The target is a predicted kinase from Alphaproteobacteria, possibly just one domain of it.

Target sequence: MSLEKPTLHLVCGKIAAGKSSLTSALGKQPHTVVVVEDYWLAHLFPGEQNSLADYVRNATRLRDAMSGHLIDLLRSGLSVVLDFPANTPVIRAWMRSLFEEVRCGHQLHYLDVPDEVCKSRLSRRNSDGTHEFTVSDDDFALFTKHFVPPAPEEGFDVVLHRAYPPITLSQLRQARAGRG

Starting minibinder: GPSRAVALFAAALYYRGFDEDDEDDKELLKELKEAIKEEADDDDDSEEKEKKMFQRARKLMRRLR

This is the structural model for those sequences.
């Protein structure tokens, strides 16, 4: 049996929408590698992440350096999950360039979770029963100000995630089959 | 919650498509500079305060992903 067609997985959504849980779940699939931007930045640039300008410069260097490697992974038959921000058209265009170069599959996972669910998840992250960190409405608005949902003209194969908790593939297939 | 400057740093890190020619990114940077100035009202080391704020934002982003 030949390997399944490799797929590049991109994940976007508002803060606390569940991106980390989804990237972890996707990474458990056979022949799948998760690439985590924060891990690479921390190991390549220790002590060099002291300002926004540093971060932008180093993240750009990382993307440039990793593009060829990501392409090689995909061409070798491995699926890749990018745990990189995919919340703006600019970064999604870079991700598109990877799977277009390889001519492999892709899925843009859009976690379209209601704001109140995201805020509730943030408040429940305190494990000792206290609210050590509470996100105000103003803070949430600031964190999400620059989120741009994927638009149809961007041309991605979007996988929409609206359920809370996430729905199974069986449940998704039932919803798509229609009611006829 | 986080100070305004920390929140603005976190927003910038969250989107990571910063472009000096992008109007939304220019506005974010302007708001960040204003927030840092407001929080550095006392005396010395606004550069050191900025570094601390940035590190707090990075910790927040890891926690809230």
């Amino acid at each position: 049996m030949s390997l399944e067609k490799p797929t590049l997985h991109l994940v976007c959504g508002k803060i606390a929408a569940g991106k980390s849980s989804l990237t972890s779940a996707l990474g458990k699939q056979p022949h799948t590698v998760v690439v985590v931007e924060d891990y690479w930045l921390a190991h390549l640039f220790p002590g060099e992440q002291n300002s926004l300008a540093d971060y932008v410069r180093n993240a750009t260097r990382l993307r440039d350096a990793m593009s060829g490697h990501l392409i090689d992974l995909l061409r070798s038959g491995l699926s890749v999950v990018l745990d990189f921000p995919a919340n703006t058209p600019v970064i999604r265009a870079w991700m598109r360039s990877l799977f277009e170069e390889v001519r492999c599959g892709h899925q843009l996972h859009y976690l379209d979770v209601p704001d109140e669910v995201c805020k509730s998840r943030l408040s429940r992250r305190n494990s000792d029963g206290t609210h050590e960190f509470t996100v105000s409405d103003d803070d949430f608005a600031l964190f999400t100000k620059h989120f741009v949902p994927p638009a149809p003209e961007e041309g991605f194969d979007v996988v929409l995630h609206r359920a809370y908790p996430p729905i199974t593939l069986s449940q998704l297939r039932q919803a798509r089959a229609g009611r006829g | 919650g986080p100070s305004r400057a920390v929140a603005l740093f976190a927003a910038a890190l969250y989107y990571r498509g910063f472009d000096e020619d992008d109007e939304d990114d220019k506005e974010l940077l302007k708001e960040l500079k204003e927030a840092i100035k407001e929080e550095a009202d006392d005396d010395d080391d606004s550069e050191e305060k900025e570094k601390k704020m940035f590190q707090r934002a990075r910790k927040l982003m890891r926690r809230l992903r």

All structures and binding outcomes here are model predictions, and experiments could show something different.

## Mutant 1: A12->P + E50->G

A12, in the binder's first helix, sat against target L52, while E50, in its third helix, only grazed target N50 and S51. Predicted affinity fell far below that of the starting design, which remained the incumbent. The mutant could not be placed on the target with confidence. Proline and glycine both tend to destabilize helices, so either swap may have undermined the fold.

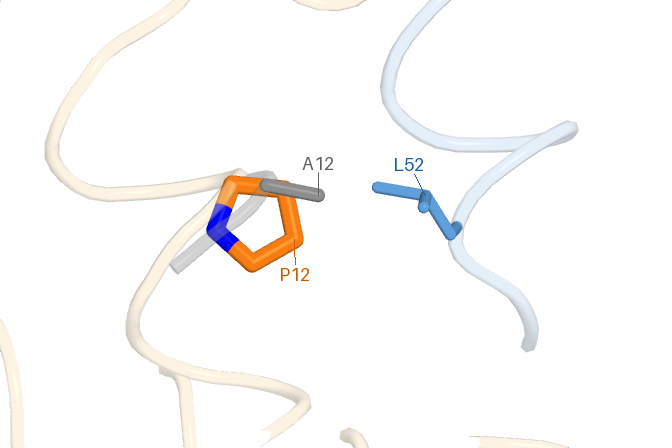
A12->P near target L52, with the old side chain in gray, the new one in orange and target residues in blue. These views use one predicted model apiece and draw its polar contacts as dashes; the text follows the consensus of the predictions, so the two can differ.

## Mutant 2: F54->R

Binder F54, in helix 3, lay across target Q49, N50, S51, L52 and Y55. The mutant's affinity was estimated to be lower than the incumbent's, and the swap was dropped. No reliable pose emerged. A flexible, charged arginine is probably a poor substitute for a ring that covers leucine and tyrosine.

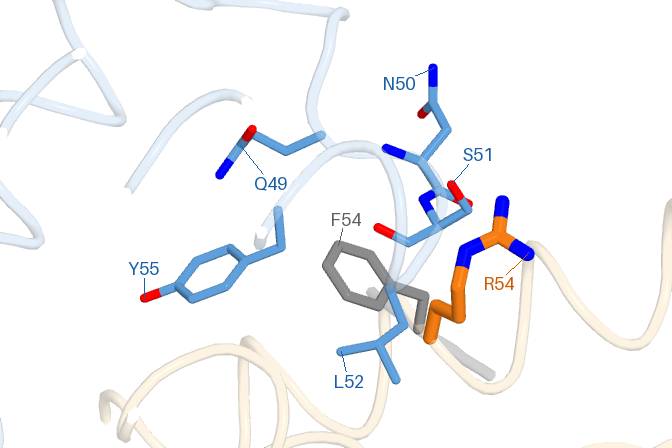
F54->R laid onto the earlier pose, beside target Q49, N50, S51, L52 and Y55.

## Mutant 3: R58->K + R63->L

In binder helix 3, R58 rested on target Q49, and R63 hydrogen-bonded through its backbone to target R125. The pair left the modelled hold on the target about as it was, so the incumbent stayed. K58 hardly reached Q49, but L63 kept the bond to R125, which needs no particular side chain. New contacts elsewhere, including a salt bridge from binder R56 to target E132, brought no net gain.

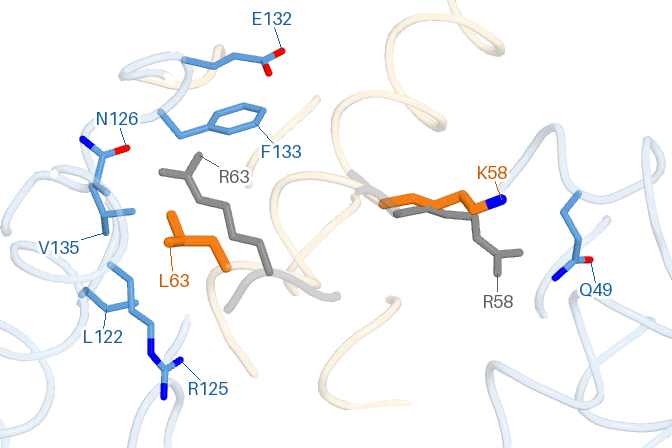
R58->K + R63->L, with target residues including Q49, R125 and E132.

## Mutant 4: L28->K + L64->E

Binder L28, in helix 2, touched target H146, and L64, near the end of helix 3, touched target I15 and L122. The predicted interface was about as good as the incumbent's, and neither swap was kept. Both new residues retained those contacts. E64 added a backbone hydrogen bond with target A16 and a salt bridge with target R125, but also came close to target E132. Attraction and repulsion may have roughly cancelled.

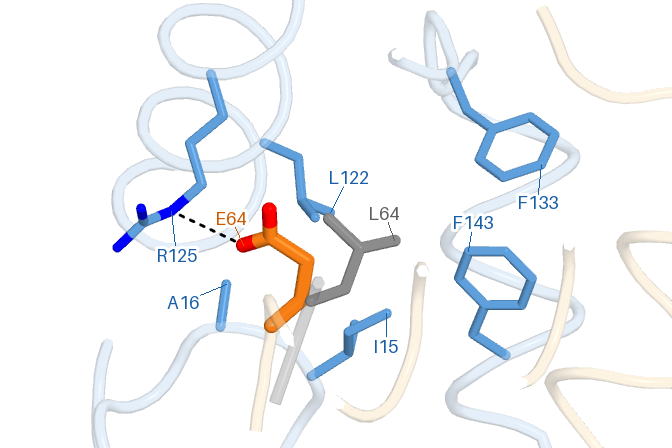
L64->E, with target residues including I15, A16, L122 and R125.

## Mutant 5: P2->Y + Y14->F

P2, in the binder's opening loop, lay against target F133 and D139. Binder Y14, in helix 1, contacted target I15 and N87 and hydrogen-bonded to the backbone of target G13. Set against the incumbent, this mutant was expected to bind more tightly, and it took over.

Y2 kept both of proline's contacts and added a hydrogen bond to D139. F14 gave up the G13 bond but packed against target K14, I15 and N87. The gain could reflect the new bond at position 2, a preference for a nonpolar ring at 14, or both.

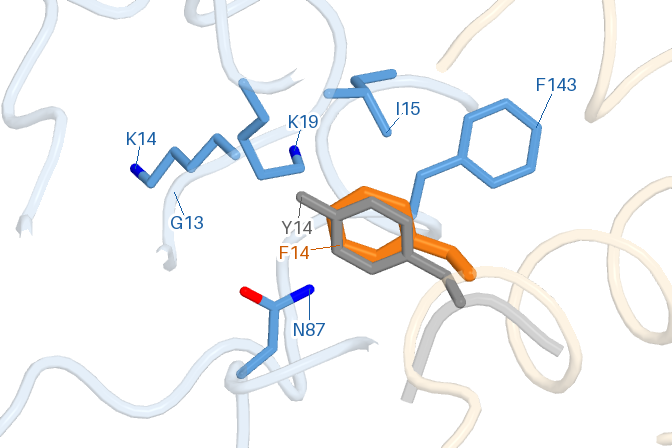
Y14->F, with target residues including G13, K14, I15 and N87.

## Mutant 6: F14->V + Y15->F

Binder F14 met target K14, I15 and N87. Its neighbor Y15 contacted target N87, T88, F143, T144, H146 and F147, and hydrogen-bonded to the target backbone from F143 to F147. Predicted affinity went down, and the incumbent stood.

The binder shifted, leaving V14 on target Y55 and F15 on target K14, I15, N87, F143 and F147. Phenylalanine lacks the hydroxyl for those backbone bonds, and valine fills less space than a ring. Either loss could explain the drop.

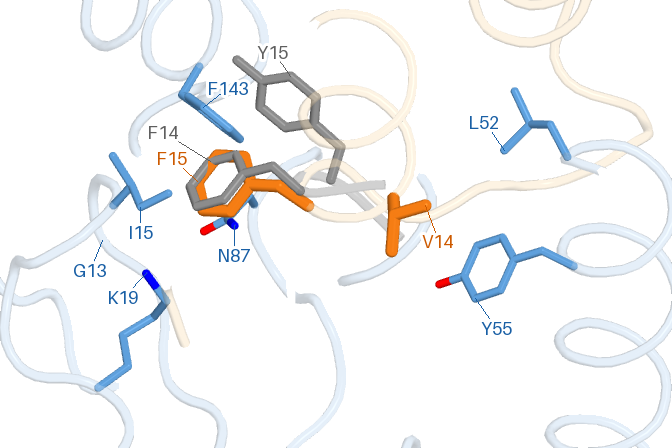
F14->V + Y15->F, with target residues including I15, Y55, N87 and F143.

## Mutant 7: R16->G

R16, at the end of binder helix 1, lay against target Y55 and P85, with its backbone hydrogen-bonded to Y55. The mutant was estimated to have less affinity than the incumbent and was set aside. G16 only brushed the target, and binder Y15 lost its bonds to the backbone of target F143, T144 and F147. New salt bridges from binder R58 and R62 to target D38 did not compensate. The long side chain probably both filled space and steadied its neighbor.

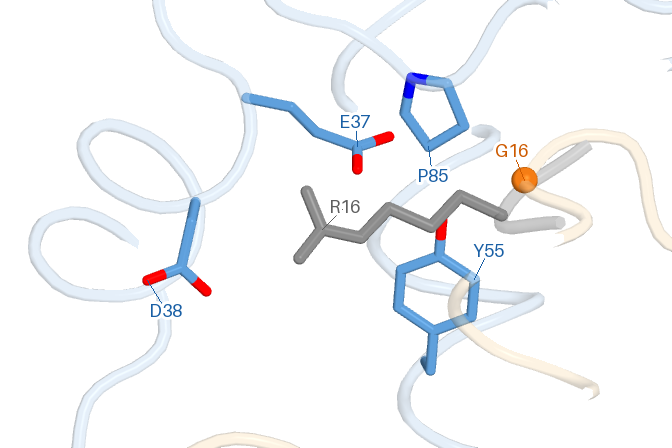
R16->G beside target E37, D38, Y55 and P85.

## Mutant 8: A7->L

Binder A7, in helix 1, made only glancing contact with target D139, L142 and F143. The swap left the computed hold on the target far tighter, and this mutant became the incumbent.

L7 itself merely grazed target F133, but the pose shifted. Binder R4 now packed against F133, hydrogen-bonded to the backbone of target T134 and formed a salt bridge with D139, while binder Y2 let go of F133 and D139. Leucine's own contacts do not explain so large a gain, and its bulk may instead have favored a different seating of the helix.

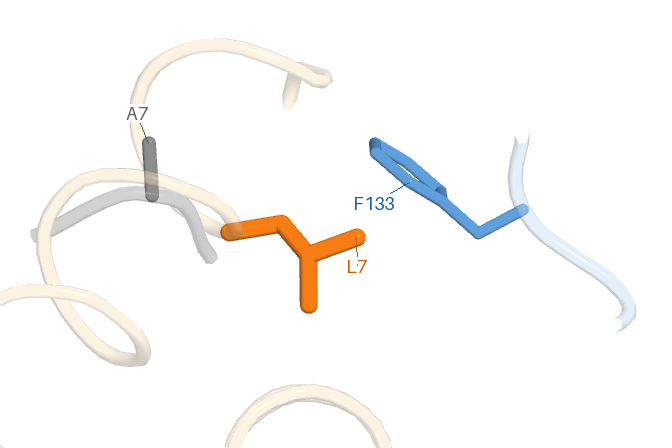
A7->L near target F133, with the old binder laid onto the new pose.

## Mutant 9: R16->G

In the new incumbent, binder R16 rested on target T88 and H146 and hydrogen-bonded to H146. This time the glycine mutant was predicted to bind far more weakly, and it was discarded. G16 scarcely touched target Y55, R63 and P85, the pose moved, and binder R4 lost target F133 and T134. Arginine had different partners in the two backgrounds, yet removing it hurt in both, perhaps because glycine also loosens the end of the helix.

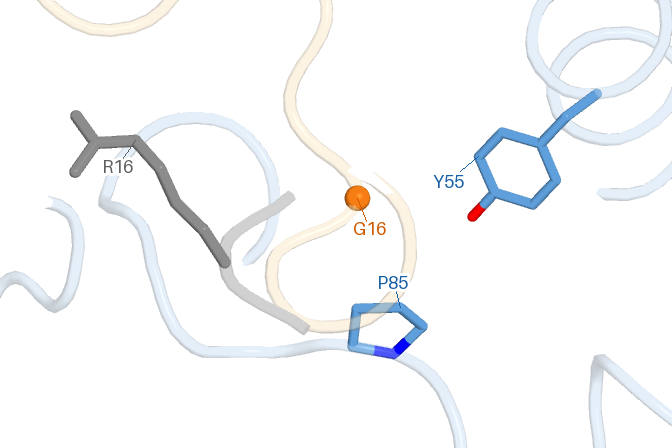
R16->G near target Y55 and P85, with the old binder laid onto the new pose.

## Mutant 10: E50->F + R56->N

In binder helix 3, E50 touched target S51, and R56 had no steady partner on the target. The modelled interface was much worse than the incumbent's, so neither swap was carried forward. F50 spread over target N50, S51 and L52, while N56 still made no lasting contact. The binder shifted, and its R4 and L8 came off target F133. The ring may have forced that move, or asparagine may have weakened the helix.

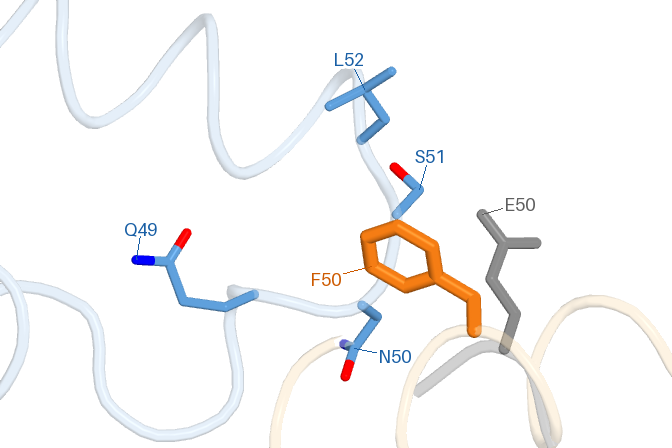
E50->F beside target Q49, N50, S51 and L52.

## Mutant 11: A11->V

Binder A11, midway along helix 1, sat against target F143. Compared with the incumbent, the valine mutant was expected to bind much more weakly, and it was dropped. V11 reached target L142 and H146 as well as F143, but the pose changed and binder R4 lost target F133, T134 and D139. The wider contact at position 11 did not help here, and the local packing offers no clear reason why.

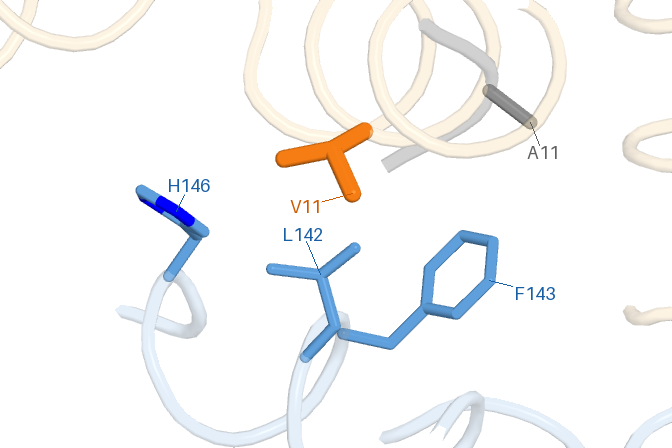
A11->V beside target L142, F143 and H146, with the old binder laid onto the new pose.

## Mutant 12: E50->F + K51->R

Binder E50 and K51 lay against target S51 and N50, respectively. Predicted affinity fell sharply, leaving the incumbent in place. F50 covered target Q49 through L52, and R51 stayed on N50. Again the binder moved and its R4 contacts broke. Both mutants carrying F50 fared badly and the arginine swap is conservative, which casts suspicion on the ring, although it was never tested alone.

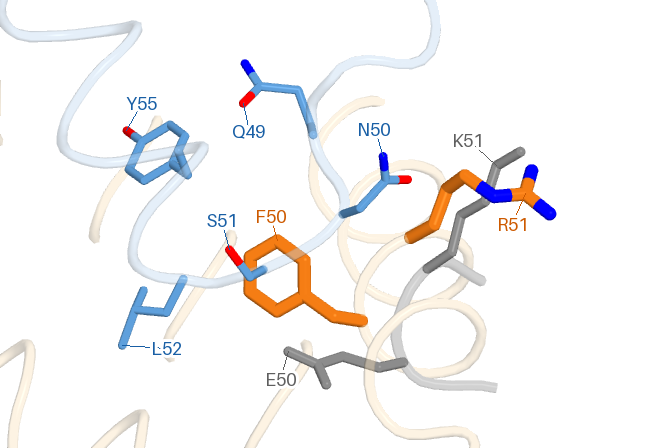
E50->F + K51->R beside target Q49, N50, S51, L52 and Y55.

## Mutant 13: A11->F + L28->T

Binder A11 touched target F143, and binder L28 touched target H146. Affinity was estimated to be far below the incumbent's, and the pair was rejected. F11 met both F143 and H146, whereas T28 hardly reached H146. The pose shifted, taking binder R4 and L8 off target F133. A rigid ring may fit poorly at 11, but the lost packing at 28 could also be responsible.

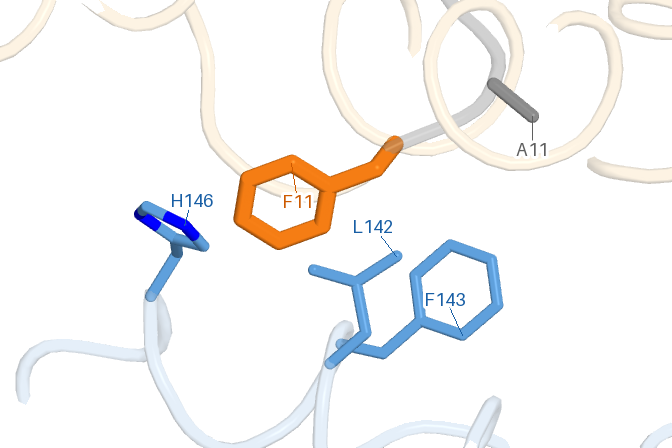
A11->F beside target L142, F143 and H146.

## Mutant 14: L8->Q + R63->V

Binder L8, in helix 1, nestled against target F133, D139 and F143, while binder R63 made its backbone bond to target R125. These swaps left the predicted hold much looser, and the incumbent stayed. In a shifted pose, Q8 contacted only target L142, and V63 lay on F133 without the R125 bond. Polar glutamine probably suits the two phenylalanines less well than leucine did, though valine's share of the loss is unknown.

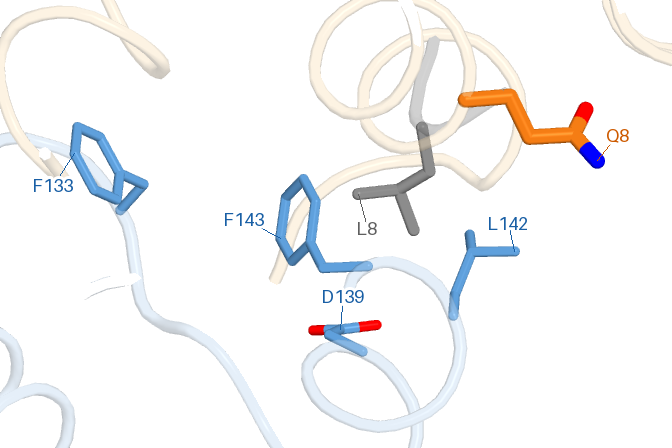
L8->Q beside target F133, D139, L142 and F143.

## Mutant 15: A11->I + L29->A

Binder A11 rested on target F143, and L29, in binder helix 2, rested on target V56. The computed interface was better than the incumbent's, and both swaps were kept.

I11 packed against target L142, F143 and H146, while A29 only skimmed target L52. Binder L7 settled onto target D139 and L142, and binder Y2 hydrogen-bonded to the backbone of target E132. Binder R4 lost its contacts here too, so that loss alone cannot account for the earlier declines. Valine at 11 had reached the same target residues with the opposite result. Isoleucine's extra carbon may fit better, or trimming position 29 may have let the binder settle, but neither swap was isolated.

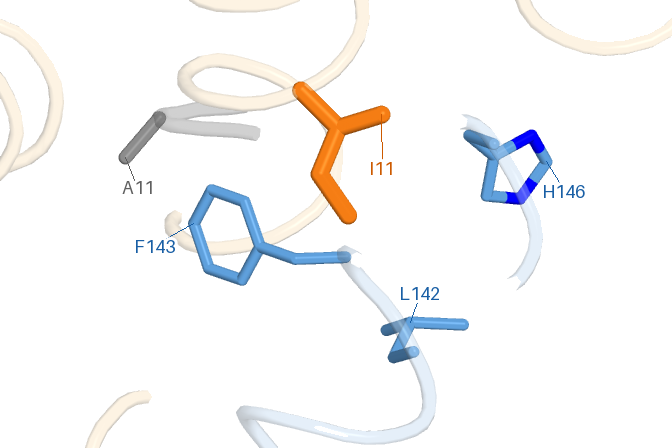
A11->I beside target L142, F143 and H146, with the old binder laid onto the new pose.

## Mutant 16: Y15->M

Binder Y15 lay among target K14, I15, N87, F143 and F147, with its backbone hydrogen-bonded to N87. The mutant was predicted to bind far more weakly than the incumbent and was not kept. M15 retained only I15. The binder shifted and its L7 left target D139 and L142, a change that the return of binder R4's contacts did not offset. A slender methionine probably cannot bridge this site as a broad aromatic ring does.

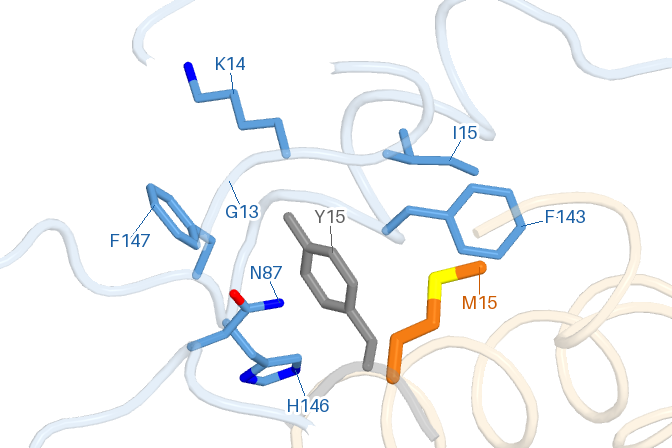
Y15->M, with target residues including K14, I15, N87, F143 and F147.

## Final design and target preferences

The best design was mutant 15, which carried P2->Y + A7->L + A11->I + Y14->F + L29->A. It had a confidently modelled interface and was predicted to bind far better than the start.

Final sequence: GYSRAVLLFAIALFYRGFDEDDEDDKELAKELKEAIKEEADDDDDSEEKEKKMFQRARKLMRRLR

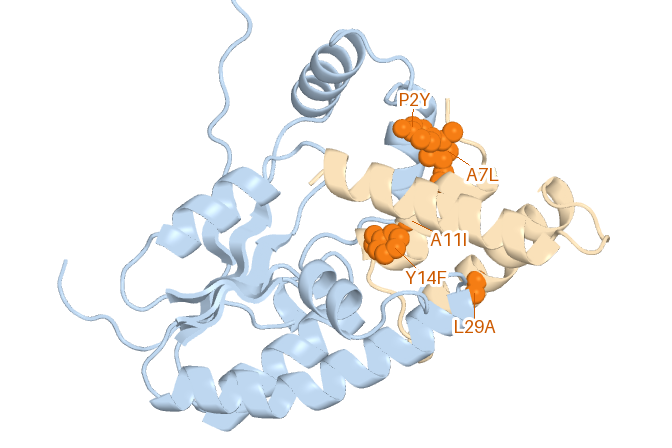
The final complex, with the target in pale blue, the binder in pale orange and the side chains changed from the start as orange spheres.

The predictions favored a largely nonpolar face on binder helix 1. Leucine at 7 gave the largest gain and ended up on target D139 and L142, and isoleucine at 11, introduced together with A29, covered target L142, F143 and H146. Binder positions 15 and 16 did best with tyrosine spanning target I15, N87, F143 and F147, and with arginine against target T88 and H146. In binder helix 3, phenylalanine at 54 was preferred to arginine over the target's Q49 to Y55 stretch. Binder Y2 and F14 helped as a pair, while swaps at 58 and 64 made little net difference in the combinations tried.

The predictions argued against glycine at binder position 16, methionine at 15 and valine alone at 11. With less certainty, because they came in pairs, they also disfavored proline or glycine inside the helices, glutamine at 8, and phenylalanine at 11 or 50. Extra contacts at the swapped residue were a poor guide, since the modelled outcome often seemed to depend on how the whole binder sat on the target.